# Editing a nanobody against XisI

The target is the bacterial protein XisI: MDRLDLYRDLIQQVLSEFADWANSSPSQESEMICLFDEKRDHYLVLRARWGEYRCMQGAQIFVRIRNGKIWIEEDWTEDGIVTDLLEAGISEEEIVLGFQPPEMRQLTDFAVI

The starting nanobody, numbered sequentially along its chain: QVQLVESGGGLVQAGGSLRLSCAASGNTLLINTKGWYRQTPGSQRELVATISINVVTGAGNTNYVDSVKGRFTISGDNAKNTVYLQMSSLKPEDTAVYYCNLRKTIGIIGRTFDYWGQGTQVTVSS

Predicted complex (target, then binder):
């Protein structure tokens, strides 16, 4: 299996498992919706919930593959998708914490770009 | 959903050998630990051997209970979604039902899930 194809499969499976788990609560006020575009390598879990006066939507998790690396653009989970990526053996050099400003990325072991 | 089918059990004389196989079907991408456990009537199921496989690199680490070290070898074939237990120098004390286990860990939600086979009987006669 090609390396990026493995990354695509891993990202989609982890995000699908998160959404399925999050949607299983009977008292749930929010819905987690997976929106995956493999052609452009955009992987989104959209959180949709009804607020006091209107429906609120936001990115719960947003991951991209850019220039052969995994970019974590948004991750509002407690443990984070990075946990699953590292457990699978993906090197820190292959992961960019895109939610951080570039200068802050230099202080980590993850890739800057 | 992962389904497991064990095979290779049976009756063997002390000092003999058996090879157990566990074939997995379904989506195993997030399975990070595979193992063999055994149980005798009236006792709790005990760990025999585990293998932890890194999905990207294919590297694996093995662990064994002391009573089987040097006699049993766990191995895996990722292409066939199969885990094996090679048992050598078998003793009557090894008589038990042997169970295959696959463990899925989903770090983003902090949860683990265990899948078990139906078990295969190993009987070692003196």
């Amino acid at each position: 299996m090609d390396r990026l194809d493995l990354y695509r499969d891993l990202i989609q499976q982890v995000l699908s498992e998160f959404a399925d788990w999050a949607n299983s609560s009977p008292s749930q006020e929010s819905e987690m919706i997976c929106l995956f575009d493999e052609k452009r390598d955009h992987y989104l879990v959209l959180r949709a919930r009804w607020g006091e006066y209107r429906c609120m939507q936001g990115a719960q998790i947003f991951v991209r593959i850019r220039n052969g690396k995994i970019w974590i653009e948004e991750d509002w989970t407690e443990d984070g998708i990075v946990t699953d990526l590292l457990e699978a053996g993906i090197s820190e050099e292959e992961i960019v914490l895109g939610f951080q400003p570039p200068e802050m990325r230099q202080l980590t072991d993850f890739a800057v770009i | 959903q992962v389904q497991l089918v064990e095979s290779g059990g049976g009756l063997v004389q002390a000092g003999g050998s058996l090879r157990l196989s566990c074939a997995a079907s379904g989506n195993t991408l997030l399975i990070n630990t595979k193992g063999w456990y055994r149980q005798t009537p009236g006792s709790q199921r005990e760990l025999v051997a585990t293998i932890s496989i890194n999905v990207v690199t294919g590297a694996g680490n093995t662990n064994y209970v002391d009573s089987v070290k040097g006699r049993f070898t766990i191995s895996g074939d990722n292409a066939k979604n199969t885990v094996y237990l090679q048992m050598s120098s078998l003793k009557p004390e090894d008589t038990a039902v042997y169970y295959c286990n696959l463990r899925k860990t989903i770090g983003i939600i902090g949860r683990t899930f265990d899948y078990w086979g139906q078990g295969t009987q190993v009987t070692v006669s003196s």

All structures and binding changes here are computed predictions, and none has been checked by experiment.

## Leu29 and the CDR3 loop

We begin with tyrosine in place of Leu29 in the nanobody's CDR1, which is predicted to be strongly deleterious. The leucine lies against the target's helical residues Asp9, Leu10 and Gln13. With tyrosine, no reliable bound structure emerges. Perhaps this surface suits leucine's shape and cannot take a rigid ring. The starting design remains the running best.

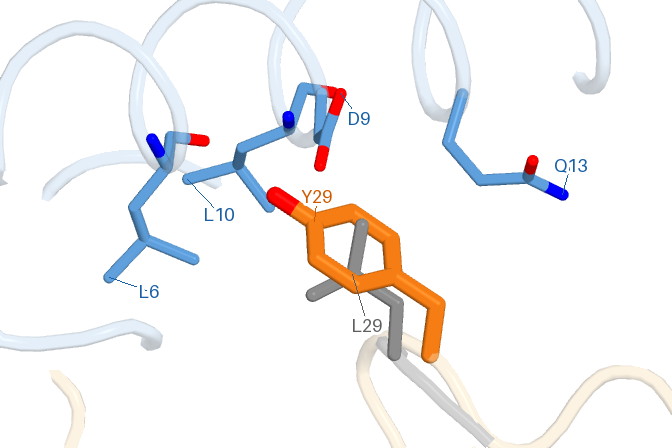
Tyrosine in place of Leu29, laid onto the earlier pose near Asp9, Leu10 and Gln13, with the old side chain gray, the new one orange and target residues blue. These views use one predicted model apiece and draw its polar contacts as dashes; the text goes by what most predictions agree on, which may be fewer bonds.

Over in CDR3, asparagine in place of Arg111 is also predicted to be very deleterious. The arginine only grazes the target's Trp21, yet the variant cannot be placed on the target with confidence. So faint a contact does not explain the loss. We keep the arginine.

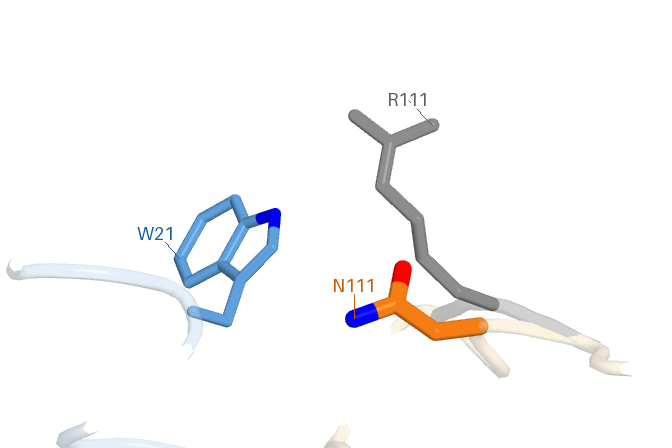
Asparagine in place of Arg111, overlaid on the earlier pose beside the target's Trp21.

What about phenylalanine in place of Ile108? The prediction is again strongly deleterious. This CDR3 isoleucine nestles among the target's Val14, Phe18, Thr77, Gly80 and Ile81, while its backbone hydrogen-bonds to Asp84. The variant has no dependable binding mode, plausibly because the ring is too big for that pocket. Ile108 stays.

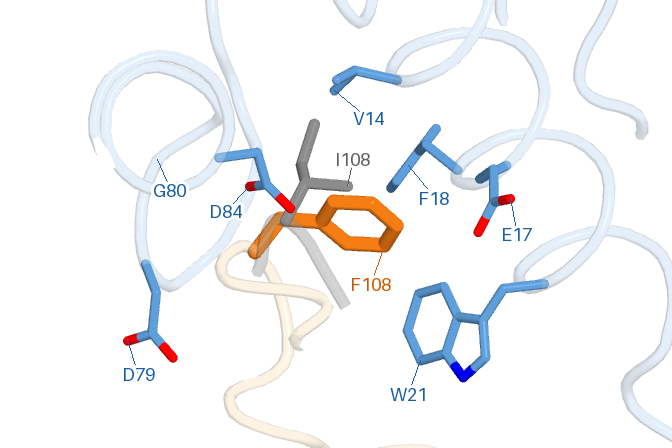
Phenylalanine in place of Ile108, with target residues including Val14, Phe18, Gly80 and Asp84.

One position earlier, arginine in place of Gly107 is predicted to be beneficial. Glycine offers only a backbone hydrogen bond to the target's Asp84. Arginine keeps that bond, rests against Thr83 and Asp84, and forms a salt bridge with Glu87. A long, positive side chain seems well matched to this acidic stretch of helix. Meanwhile, the nanobody's Val55 trades contact with the target's Leu6 for Leu10 and Ala88. This variant becomes the running best.

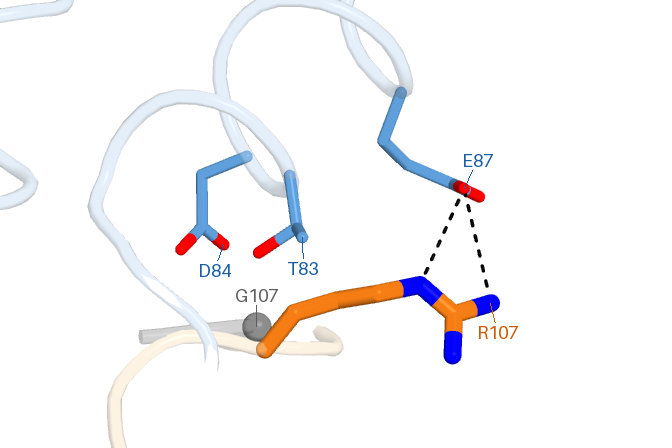
Arginine in place of Gly107, with the target's Thr83, Asp84 and Glu87.

## CDR1 beside the target's Gln13

Leucine in place of Asn27 is predicted to be deleterious. The asparagine hydrogen-bonds to the target's Gln13, whereas leucine, with no polar group on its side chain, finds no lasting contact. The backbone of the nanobody's Leu29 picks up a bond to Gln13, but its Leu30 and Val55 slip off the target's Val14 and Leu10, respectively. The asparagine may help position the loop, and we keep it.

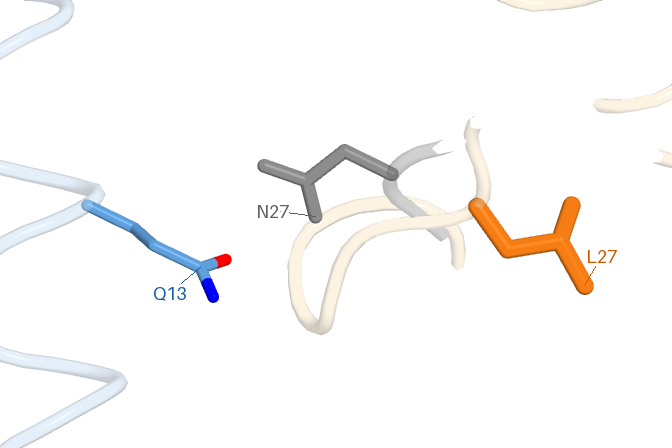
Leucine in place of Asn27, with the target's Gln13.

## CDR3 and the target's aromatic residues

Back in CDR3, valine in place of Ile109 gives a deleterious prediction. Both side chains touch the target's Phe18 and Trp21, and the nanobody's Ile108 even gains contact with Asp84. The contacts alone therefore don't explain the result, although valine, one carbon smaller, may cover the rings less fully. The edit is dropped.

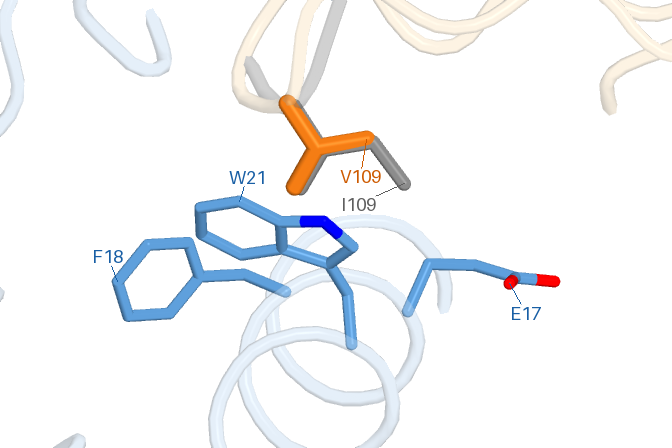
Valine in place of Ile109, with the target's Glu17, Phe18 and Trp21.

For proline in place of Ile109, the predicted effect is strongly deleterious. Where isoleucine meets the target's Phe18 and Trp21, we now have no trustworthy complex to inspect. Proline has a short reach and also constrains the backbone, so it may both cover the rings poorly and distort the loop. Isoleucine stays.

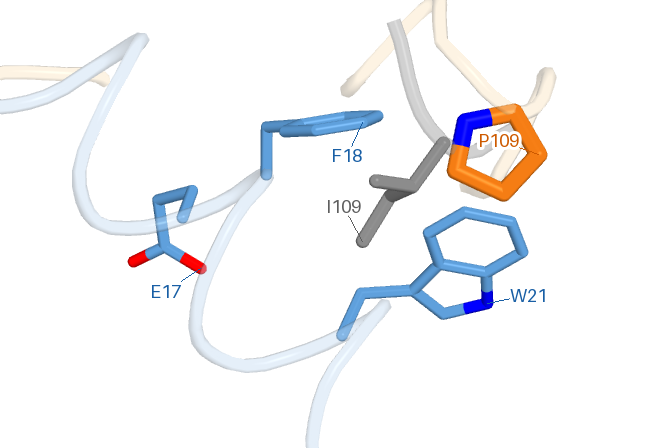
Proline in place of Ile109, shown with the target's Glu17, Phe18 and Trp21.

Next door, threonine in place of Ile108 is predicted to be neutral. It still touches the target's Thr77 and Ile81 and keeps the backbone bond to Asp84, but gives up Val14, Phe18 and Gly80. The nanobody's Arg107 also stops leaning on Asp84. In exchange, the threonine side chain hydrogen-bonds to Asp84, which may offset the lost packing. Recalling phenylalanine, we can infer that this pocket tolerates a small branched residue more readily than a large ring. The running best keeps Ile108.

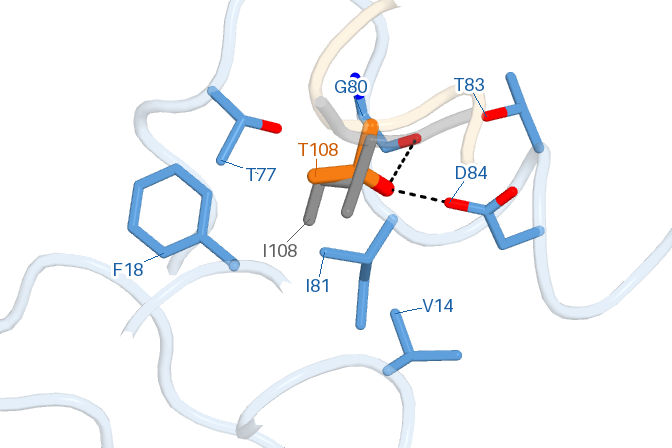
Threonine in place of Ile108, among target residues including Val14, Phe18, Thr77, Ile81 and Asp84.

## The nonpolar contacts of CDR2 and CDR1

In CDR2, serine in place of Val56 is predicted to be deleterious. Valine sits against the target's Leu6, Gly89 and Ile90, with a backbone-to-backbone hydrogen bond to Ala88. Serine instead hydrogen-bonds to Tyr7 and the backbone of Ser91, and touches Ser91 and Glu94.

The nanobody's other residues shift too: Asn32 reaches the target's Glu87, Asn54 bonds to Ser91, and Val55 returns to Leu6, losing Leu10 and its hold on Ala88. The new polar contacts apparently cannot replace the nonpolar fit and backbone pairing, so Val56 is retained.

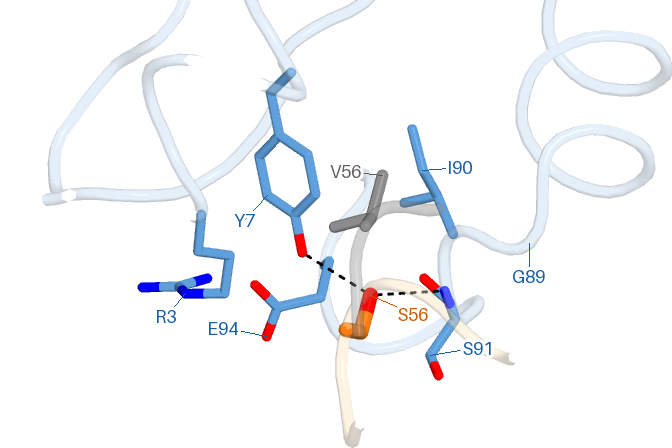
Serine in place of Val56, with the old binder laid onto the new pose near the target's Tyr7, Gly89, Ile90, Ser91 and Glu94.

Returning to CDR1, we find that glutamate in place of Leu29 is predicted to be severely deleterious. Leucine's contacts with the target's Asp9, Leu10 and Gln13 give way to an unresolved binding mode. A negative charge is probably unwelcome beside Asp9 and the nonpolar Leu10. As with tyrosine, leucine's shape is lost as well, and the edit is set aside.

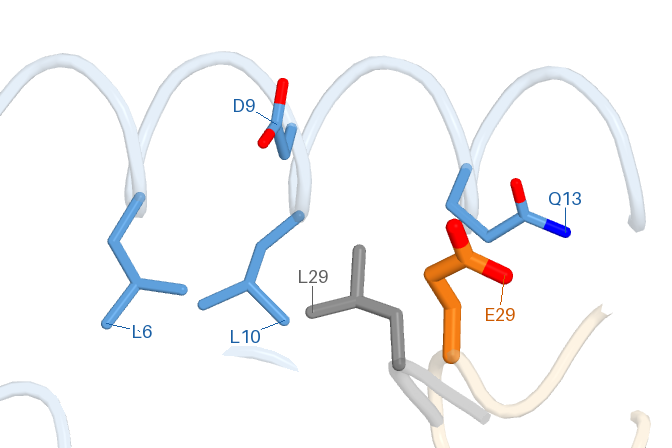
Glutamate in place of Leu29, superimposed on the earlier pose by the target's Leu6, Asp9, Leu10 and Gln13.

## CDR3 between the target's Glu17 and Asp84

A strongly deleterious effect is predicted for serine in place of Ile106. Isoleucine lies along the target's Glu17; serine leaves it and hydrogen-bonds to Asp84. The nanobody's Lys104 gains packing with Glu17 and its Ile108 with Asp84, but Ile108 loses the target's Thr77 and Val55 loses packing with Ala88. Nonpolar bulk seems to matter more here than an added hydrogen bond. The running best is unchanged.

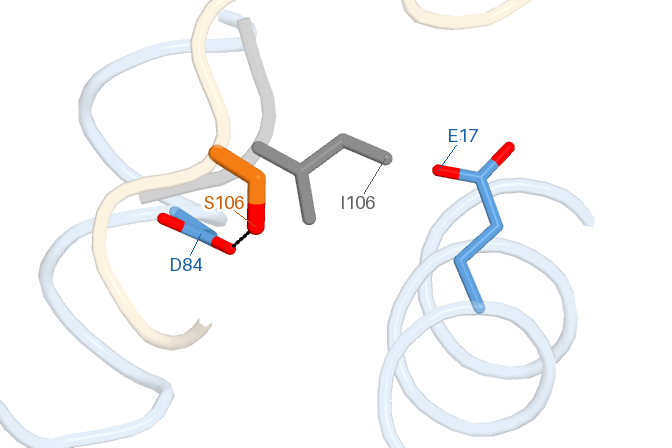
Serine in place of Ile106, with the target's Glu17 and Asp84.

Leucine in place of Ile106 is predicted to be beneficial. It lies against the target's Glu17 just as isoleucine does, so the contacts give no clear reason for the gain. Leucine branches farther from the backbone, which may fit the hydrocarbon part of the glutamate better. The running best now carries Leu106 and Arg107.

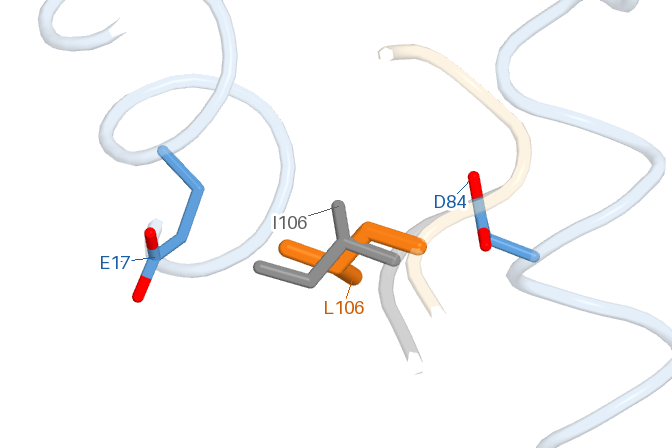
Leucine in place of Ile106, shown with the target's Glu17 and Asp84.

With aspartate in place of Leu106, the prediction is strongly deleterious. Leucine's contact with the target's Glu17 is replaced by a pose too uncertain to interpret. Aspartate is short and polar, like serine, and would likely be repelled by Glu17 and Asp84 as well. We carry leucine forward.

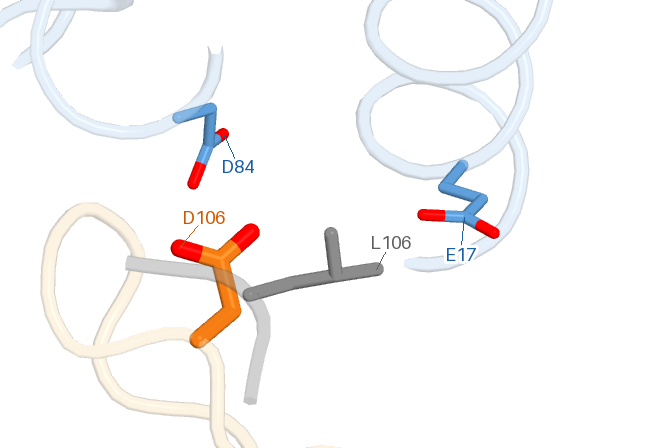
Aspartate in place of Leu106, drawn with the target's Glu17 and Asp84.

## The margins of CDR2 and CDR3

Alanine in place of Ile53 is predicted to be neutral. Neither side chain makes steady contact with the target at this CDR2 position, which probably explains the tolerance, though the nanobody's Val55 does lose packing with the target's Ala88. The running best keeps its isoleucine.

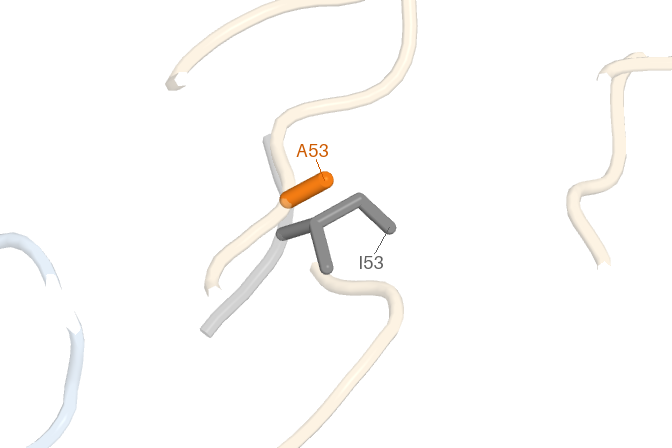
Alanine in place of Ile53, with no target residue near enough to draw.

In CDR3, arginine in place of Gly110 is predicted to be beneficial. Glycine has no sustained contact with the target. Arginine reaches a target loop, lying against Glu78 and forming salt bridges with Glu78 and Asp79. As at position 107, the likely gain comes from bringing positive charge to an acidic patch. Elsewhere, the nanobody's Val56 gains the target's Tyr7, while Asn54 loses Gly89. Arg110 joins the running best.

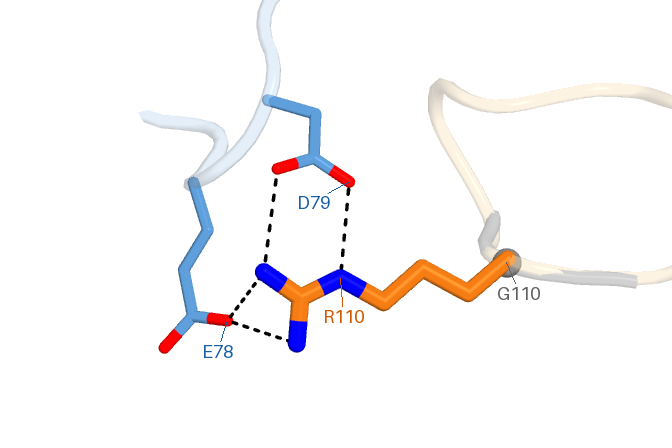
Arginine in place of Gly110, with the target's Glu78 and Asp79.

## CDR1 on the target's helix

Glycine in place of Leu29 is predicted to be highly deleterious. Leucine covers the target's Asp9, Leu10 and Gln13, while glycine merely brushes Gln13 and Glu17. The loop rearranges: its Leu30 meets Asp9 and makes a backbone bond to Gln13, and its Ile31 meets Leu10. But the nanobody's Asn27 loses its bond to Gln13, and Val56 leaves the target's Leu6 and Tyr7. Taken with tyrosine and glutamate, this suggests that a medium-sized aliphatic side chain holds CDR1 in position. Leu29 remains.

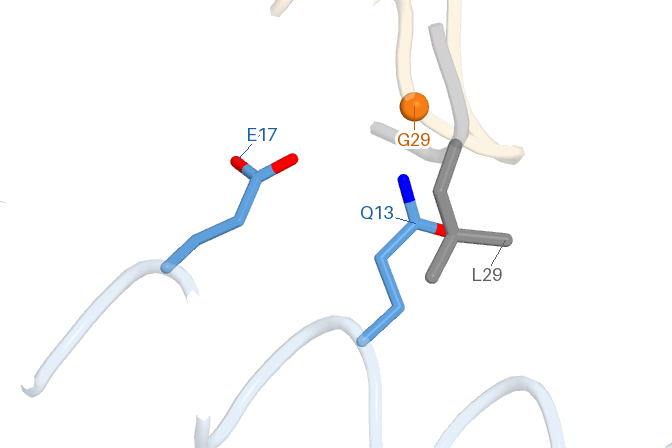
Glycine in place of Leu29, with the old binder laid onto the new pose beside the target's Gln13 and Glu17.

## The target's acidic loop and Ala88

Tyrosine in place of Arg110 is deleterious in the prediction. It still touches the target's Glu78 and Asp79 and hydrogen-bonds to Glu78, but arginine's salt bridges are gone, as is the contact between the nanobody's Val56 and the target's Tyr7. Reaching this loop seems to be worth less without the positive charge. We stay with arginine.

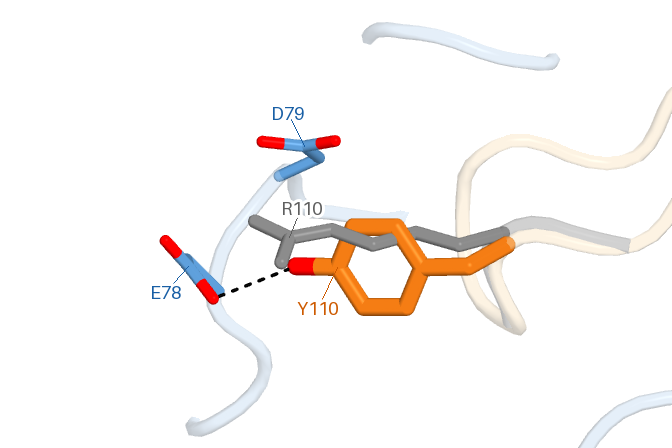
Tyrosine in place of Arg110, with the target's Glu78 and Asp79.

In CDR2, proline in place of Val55 is predicted to be deleterious. Valine touches the target's Leu10 and Ala88 and pairs with the Ala88 backbone. Proline keeps only the packing with Ala88, although the nanobody's Leu30 regains the target's Val14. Proline has no backbone NH to donate, which may explain the missing hydrogen bond. Val55 is kept.

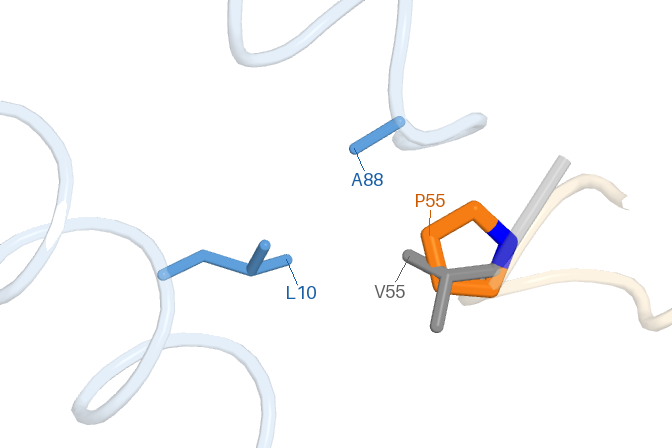
Proline in place of Val55, with the target's Leu10 and Ala88.

## What XisI wants from a binder

The best design overall has leucine in place of Ile106, arginine in place of Gly107 and arginine in place of Gly110. It is predicted to bind far better than the starting design, and its interface is modelled with confidence.

Here is its sequence: QVQLVESGGGLVQAGGSLRLSCAASGNTLLINTKGWYRQTPGSQRELVATISINVVTGAGNTNYVDSVKGRFTISGDNAKNTVYLQMSSLKPEDTAVYYCNLRKTLRIIRRTFDYWGQGTQVTVSS

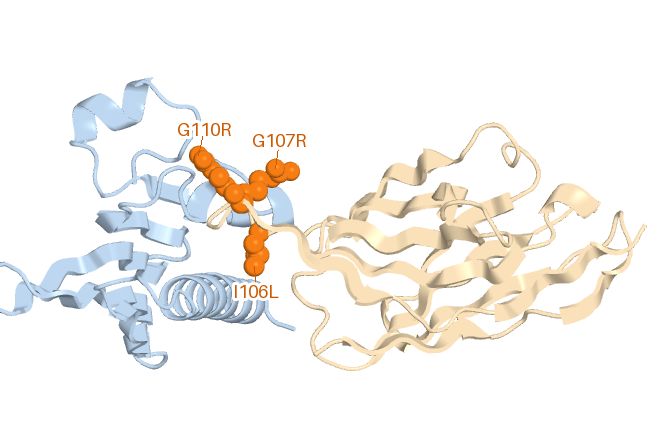
The whole final complex, with XisI pale blue, the nanobody pale orange and the side chains that differ from the start as orange spheres.

The predictions favor a CDR3 with nonpolar contacts accompanied by positive charge. They prefer leucine at 106 against the target's Glu17, and isoleucine at 109 against Phe18 and Trp21. Position 108 suits a compact branched residue, with isoleucine and threonine about equal. Arginine is favored at 107, facing the target's Glu87, and at 110, facing Glu78 and Asp79. The nanobody's Lys104 also forms a salt bridge with Glu17, though no variant tests it.

In the other loops, the predictions favor Asn27 for its hydrogen bond to the target's Gln13, and Leu29 for its fit on the same helix. They favor valines at 55 and 56, which supply nonpolar contact and backbone pairing with the target's Ala88. Position 53 tolerates alanine.

They argue against acidic residues at 29 and 106, aromatic rings at 29 and 108, proline at 55 and 109, and shrinking the nonpolar side chains at 29, 56, 106 and 109. They also favor keeping Arg111 over asparagine, a reminder that a residue with little target contact can still matter.